The target is a bacterial DUF1653 domain-containing protein.

Target sequence: MDRDLRPGDIVRNFKRETVHPDSDLYLYQIIAFATHSETNEKLVIYQALYRPFGVWARPYDMFMSEVDREKYPEISQRYRFEKIEN

Starting minibinder: GPEPRVEVTITLKKGLSITIEAVDAEAAFLAAEALLNYFEEKGKSKEELAEIASKLLEELRRKNGPNEEFEKYAAKFINQ

Backbone model:
Amino acid sequence: MDRDLRPGDIVRNFKRETVHPDSDLYLYQIIAFATHSETNEKLVIYQALYRPFGVWARPYDMFMSEVDREKYPEISQRYRFEKIEN
Amino acid sequence: GPEPRVEVTITLKKGLSITIEAVDAEAAFLAAEALLNYFEEKGKSKEELAEIASKLLEELRRKNGPNEEFEKYAAKFINQ
Repeated sequence: MDRDLRPGDIVRNFKRETVHPDSDLYLYQIIAFATHSETNEKLVIYQALYRPFGVWARPYDMFMSEVDREKYPEISQRYRFEKIEN
Repeated sequence: GPEPRVEVTITLKKGLSITIEAVDAEAAFLAAEALLNYFEEKGKSKEELAEIASKLLEELRRKNGPNEEFEKYAAKFINQ
């Protein structure tokens, strides 16, 4: 993975393409990274920007992975989560 | 300019460590909460969860001051 995502970034999940752009659905903020030293496991902590504003922890590699094109051939977004640029 | 970062490291009995790098103090507490939930889902023992919760609570309070919601959440693991 060579993308530069960092705490503070706002990201969209690929399923956002399936909802109205005025909604906040499938928008998240990356709020932290965590590292477990024994396994070098890195986790991304992110918070939904839609109710109930859930906070999730997921393996970094899963968070950074690409959309499954066979399962979702209609999705244009390359990565499961992509940064929202101004 | 770049937003301030909060970095917290705890060391567990076996010498293992967990480091949280968060955008701010509130995010650090939310991350600690999410981590405890994640480790619980992964099947860590009650003893391991209690150690992680206790050390996160102590270190986060020391660096960021008290957080009532996290103290309530962490207590579920520490008092079990």

Every structure and every verdict on binding here comes from computation, and none has been measured.

What happens if we begin with A27M, replacing an alanine in the binder's first helix with methionine?

Prediction: Computed binding goes down. The binder's Ala27 rests against the target's Ile31, and Met27 does too, but the binder's Val23 loses its packing against that isoleucine and its Leu30 parts from the target's Val55. The longer side chain seems to make room for itself at its neighbours' expense. The starting design remains the current lead.

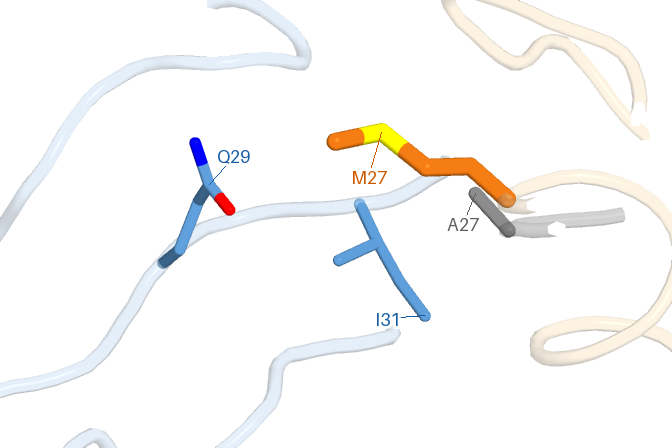
A27M beside the target's Gln29 and Ile31, with the old side chain in gray, the new one in orange and target residues in blue. In every panel, a dashed line is a polar contact in that particular model; the discussion ignores those that don't recur across predictions.

How about R5L, which exchanges arginine for leucine in a loop near the start of the binder?

Prediction: This mutation is expected to help. Arg5 has no consistent partner on the target, whereas Leu5 settles against the target's Pro7. A proline ring offers a small nonpolar surface, which probably suits a compact hydrophobic side chain better than a long, mobile, charged one. R5L joins the current lead.

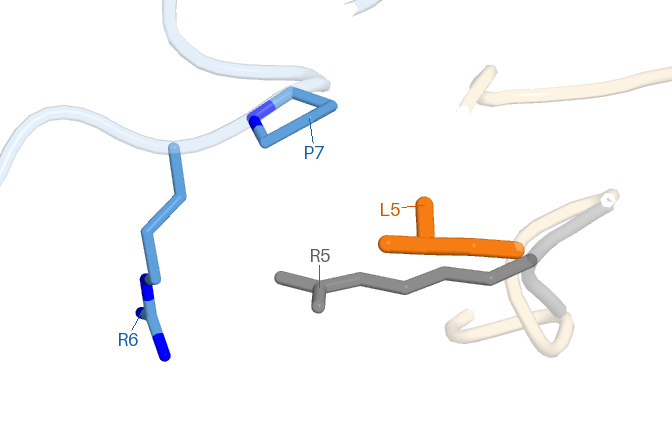
R5L, shown with the target's Arg6 and Pro7.

What follows from Y38A, a change from tyrosine to alanine further along the first helix?

Prediction: Modelled affinity falls sharply. The binder's Tyr38 hydrogen bonds to the target's Glu41 and lies against its Leu43. With alanine there, the binder can no longer be placed reliably on the target. A methyl group supplies neither the hydroxyl nor the broad ring, so an anchor has probably gone, though this step cannot tell us which part matters more. Tyr38 stays.

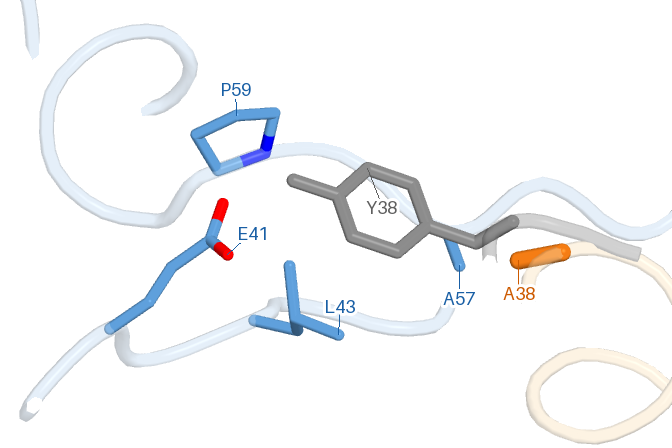
Y38A among the target's Glu41, Leu43, Ala57 and Pro59.

Returning to binder position 27, how does isoleucine fare in A27I?

Prediction: It ranks far lower than the current lead. Where Ala27 meets the target's Ile31, the isoleucine variant yields no trustworthy arrangement of the two proteins, so we have no new contacts to inspect. Isoleucine branches right beside the backbone, and it may be unable to bend out of a tight space as methionine can. We keep alanine.

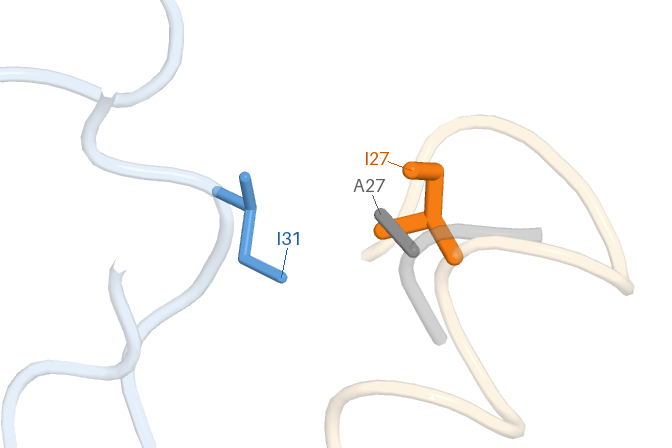
A27I next to the target's Ile31.

One helical turn along, what does L30A do by shortening the binder's leucine to alanine?

Prediction: Computed binding drops steeply. Leu30 spans the target's Ile31 and Val55, while Ala30 reaches only Val55. Further off, the binder's Leu5 also comes away from the target's Pro7. Leucine's length appears to be needed to cover this hydrophobic patch on the target's strands, and the mutation is set aside.

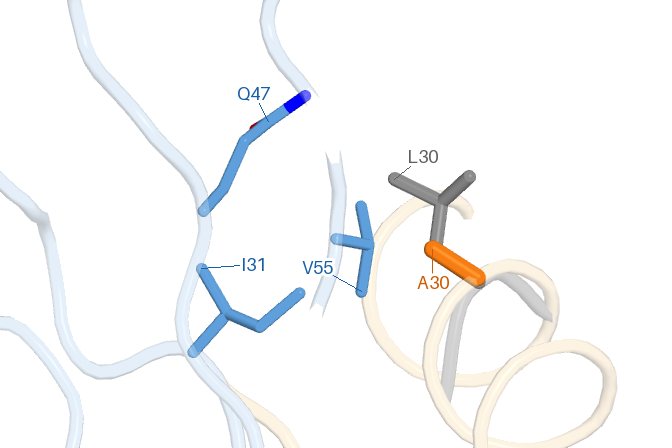
L30A with the target's Ile31, Gln47 and Val55.

Suppose the next step is A34I, putting isoleucine another turn along the binder's helix: which way does the ranking go?

Prediction: The variant ranks much lower. The binder's Ala34 only grazes the target's Ile45, Val55, Trp56 and Ala57. Ile34 makes firmer contact with Ile45 and Val55, and the binder's Tyr38 gains packing against the target's Glu41, but its Leu30 loses the target's Ile31. The added bulk may shift the helix on its seat, so new contacts need not mean a better fit. Ala34 is retained.

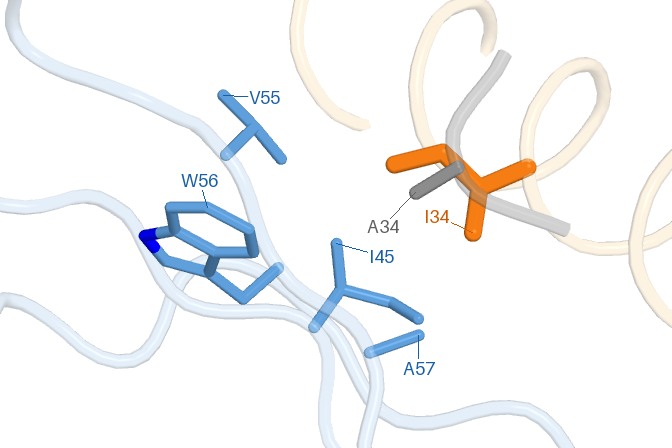
A34I facing the target's Ile45, Val55, Trp56 and Ala57.

What would you expect from L30F, which gives binder position 30 an aromatic ring?

Prediction: It is expected to hurt badly. Leucine's contacts with the target's Ile31 and Val55 give way to a complex too uncertain to interpret. Phenylalanine is hydrophobic as well, but its wide, rigid ring may not fit between helix and target. With alanine also faring poorly, the site seems to want a particular size, and Leu30 stays.

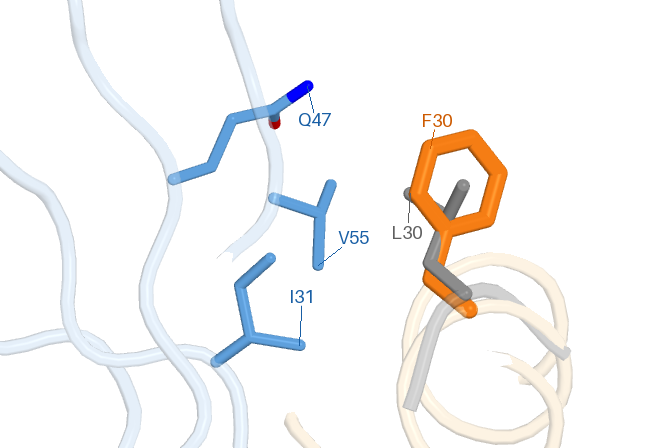
L30F, drawn alongside the target's Ile31, Gln47 and Val55.

And where does L30V, with valine at the same position, come out?

Prediction: Modelled binding is reduced, though less severely than with alanine or phenylalanine. Like leucine, Val30 touches the target's Ile31 and Val55. Elsewhere the binder's Ala34 gains contact with the target's Ile45, while its Ser17 loses a hydrogen bond to the target's Ser37. Valine may preserve the local packing only through a small shift of the binder, and it is also less comfortable in a helix. The current lead keeps leucine.

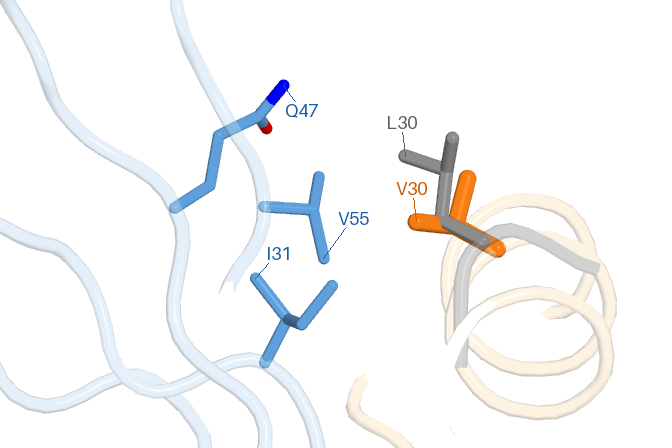
L30V near the target's Ile31, Gln47 and Val55.

Next door in the helix, what comes of A31L, from alanine to leucine?

Prediction: Expected affinity falls a long way. The binder's Ala31 sits against the target's Ile45, and with leucine no dependable docking emerges. The likely reading is that the helix passes so close to the target here that a methyl group already fills the space. Ala31 remains.

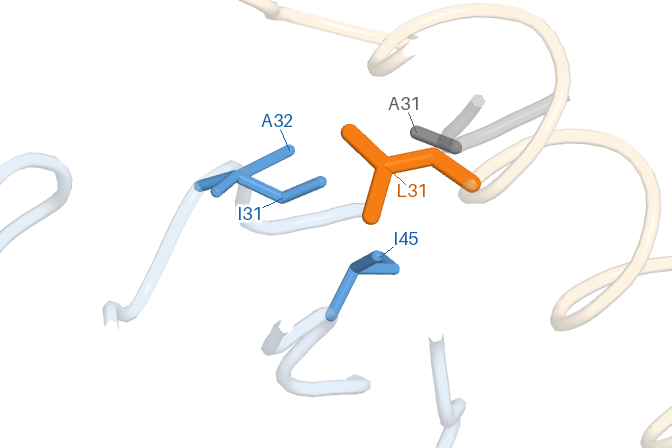
A31L laid onto the earlier design's pose, with the target's Ile31, Ala32 and Ile45.

Moving to the binder's second strand, what is the effect of T19R, from threonine to arginine?

Prediction: Computed binding is essentially unchanged. Thr19 and Arg19 make the same main-chain hydrogen bond with the target's Thr35. Strands pair through their backbones, which plausibly explains why even a long, charged side chain is tolerated here. With nothing gained, the current lead keeps threonine.

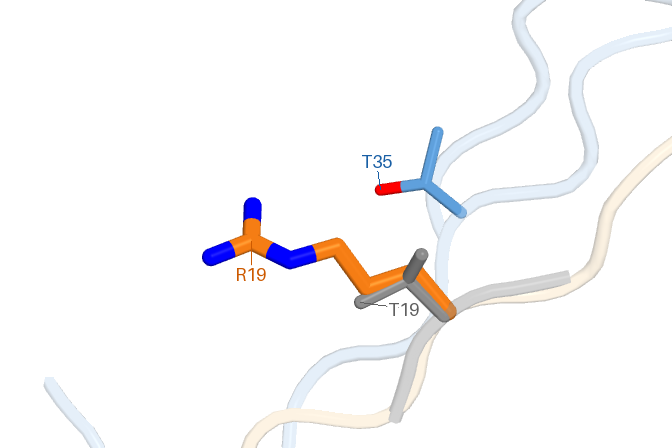
T19R opposite the target's Thr35.

Two residues along that strand, how does E21R, from glutamate to arginine, turn out?

Prediction: Modelled binding is greatly reduced. Both residues pair through the backbone with the target's Phe33, and the visible loss lies elsewhere, between the binder's Leu5 and the target's Pro7. The contacts do not readily explain so large a fall. Reversing the charge may disturb local electrostatics or the binder's own fold, but that is conjecture. Glu21 is kept.

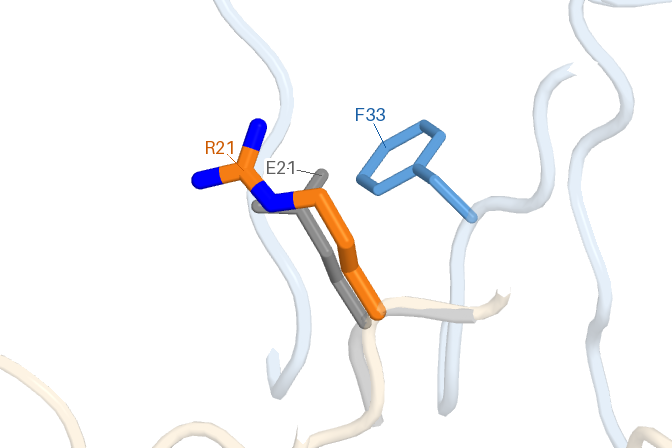
E21R beside the target's Phe33.

In the loop after the strand, what does V23L bring by exchanging the binder's valine for leucine?

Prediction: Computed affinity rises. Val23 lies against the target's Pro7 and Ile31 and shares a backbone hydrogen bond with Ile31. Leu23 keeps all of this and also reaches the target's Gly8. Glycine has no side chain, so it probably leaves room that the longer leucine can fill. V23L is carried forward with R5L.

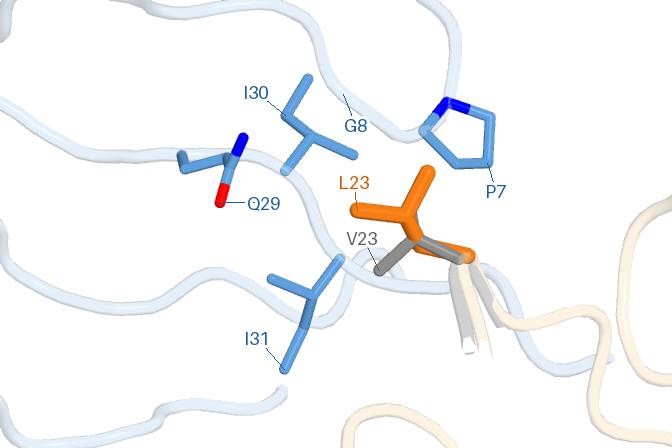
V23L with the target's Pro7, Gly8, Gln29, Ile30 and Ile31.

What if tyrosine replaces serine near the beginning of the binder's second strand, as in S17Y?

Prediction: The variant ranks about level with the current lead. Tyr17 keeps the backbone hydrogen bonding with the target's Ser37, but trades serine's side-chain hydrogen bond for packing against that residue. The binder's Gly15 adds a backbone hydrogen bond to Ser37, and its Tyr38 leans onto the target's Glu41. Gains and losses apparently cancel, and Ser17 stays.

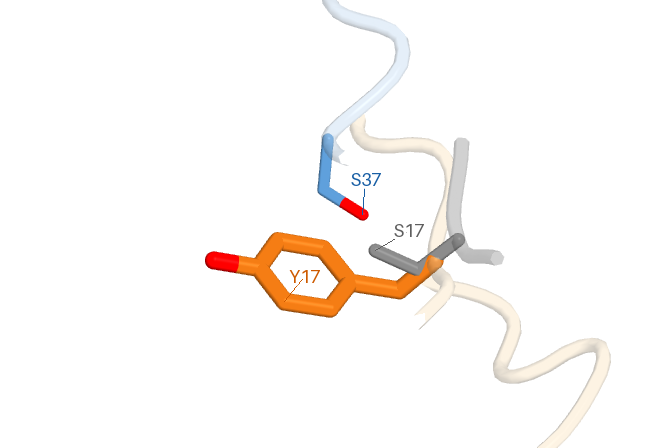
S17Y next to the target's Ser37.

With Leu23 now in place, how does A27L, putting leucine at binder position 27, compare?

Prediction: Computed binding goes down heavily. Ala27 has its contact with the target's Ile31, but the leucine variant cannot be positioned with any certainty. Leucine suits helices and branches further out than isoleucine, so branching beside the backbone cannot be the whole story. Lack of room fits all three replacements, with flexible, unbranched methionine doing the least harm. Alanine holds its place.

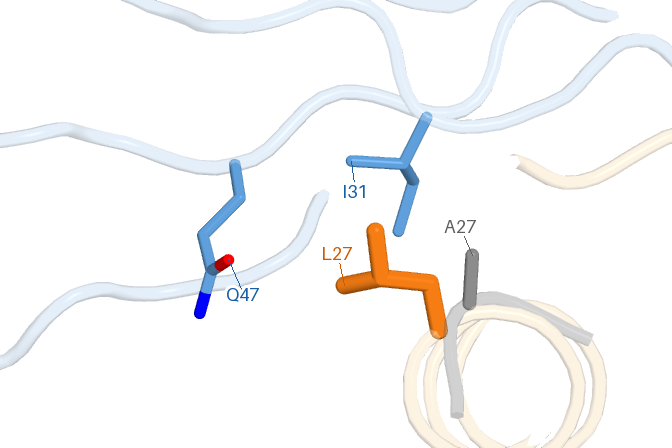
A27L, shown with the target's Ile31 and Gln47.

How does the design respond to L23S, which puts a small polar residue in the binder's loop?

Prediction: This step is expected to hurt considerably. Ser23 preserves the backbone hydrogen bond with the target's Ile31 and still touches its Pro7, but leucine's packing against Gly8 and Ile31 disappears. The order of leucine, then valine, then serine suggests that nonpolar coverage is what distinguishes residues here, since all make the backbone bond. We stay with Leu23.

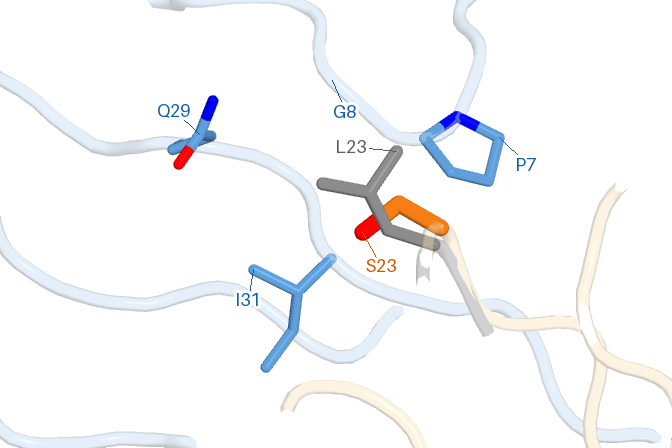
L23S among the target's Pro7, Gly8, Gln29 and Ile31.

What about L16G, from leucine to glycine where the binder's second strand begins?

Prediction: Modelled binding is improved. In the current lead, Leu16 rests against the target's His36 and Glu38. Gly16 gives up that packing and forms a backbone hydrogen bond to Glu38. Leucine is an indifferent partner for a charged loop residue, and glycine's flexibility may let the main chain approach closely enough for a polar interaction. L16G is carried forward.

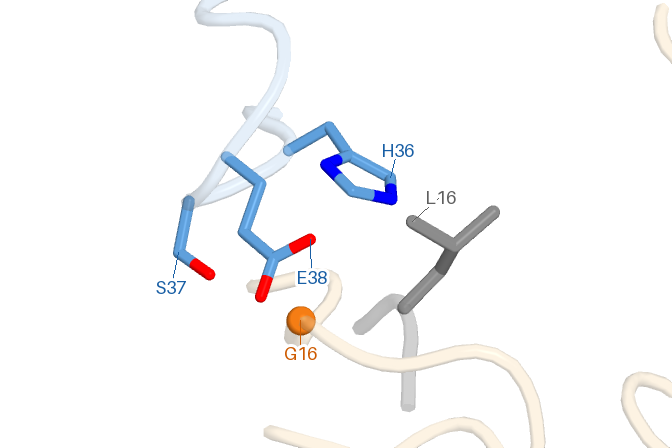
L16G beside the target's His36, Ser37 and Glu38.

The best design of the series combines R5L, V23L and L16G. It ranks far higher than the starting design, and its interface is predicted with confidence.

Final sequence: GPEPLVEVTITLKKGGSITIEALDAEAAFLAAEALLNYFEEKGKSKEELAEIASKLLEELRRKNGPNEEFEKYAAKFINQ

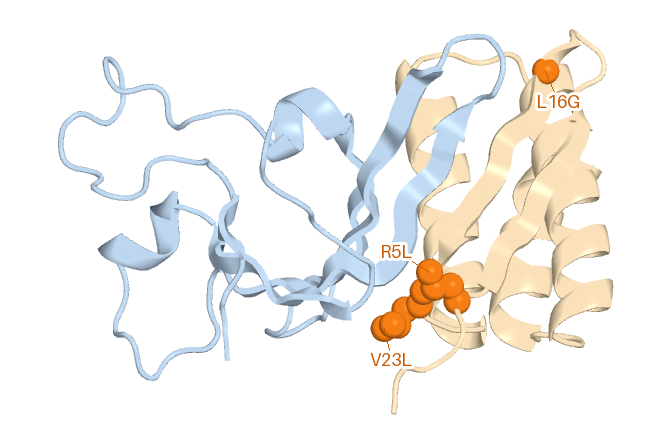
The whole final complex, with the target in pale blue, the binder in pale orange and the side chains that differ from the start as orange spheres.

So what does this target want from a binder? The predictions favor a strand that pairs with the target's backbone, joining binder Ser17, Thr19 and Glu21 to target Ser37, Thr35 and Phe33, with binder Ile18 against target His36. Tyrosine is tolerated at binder position 17 and arginine at 19, but glutamate is strongly preferred to arginine at 21. At one end of the strand, glycine at 16 allows a hydrogen bond to the target's Glu38. At the other, leucines at 5 and 23 cover the target's Pro7, with Leu23 extending to Gly8 and Ile31.

On the binder's helix, the predictions favor leucine at 30 across the target's Ile31 and Val55, and tyrosine at 38, which in the final design bonds to the target's Glu41 and lies against its Leu43, Ala57 and Pro59. Around these, binder positions 27, 31 and 34 do best as alanine among the residues tried. The changes to avoid are enlarging those alanines, resizing Leu30, stripping back Leu23 or Tyr38, and putting arginine in place of Glu21.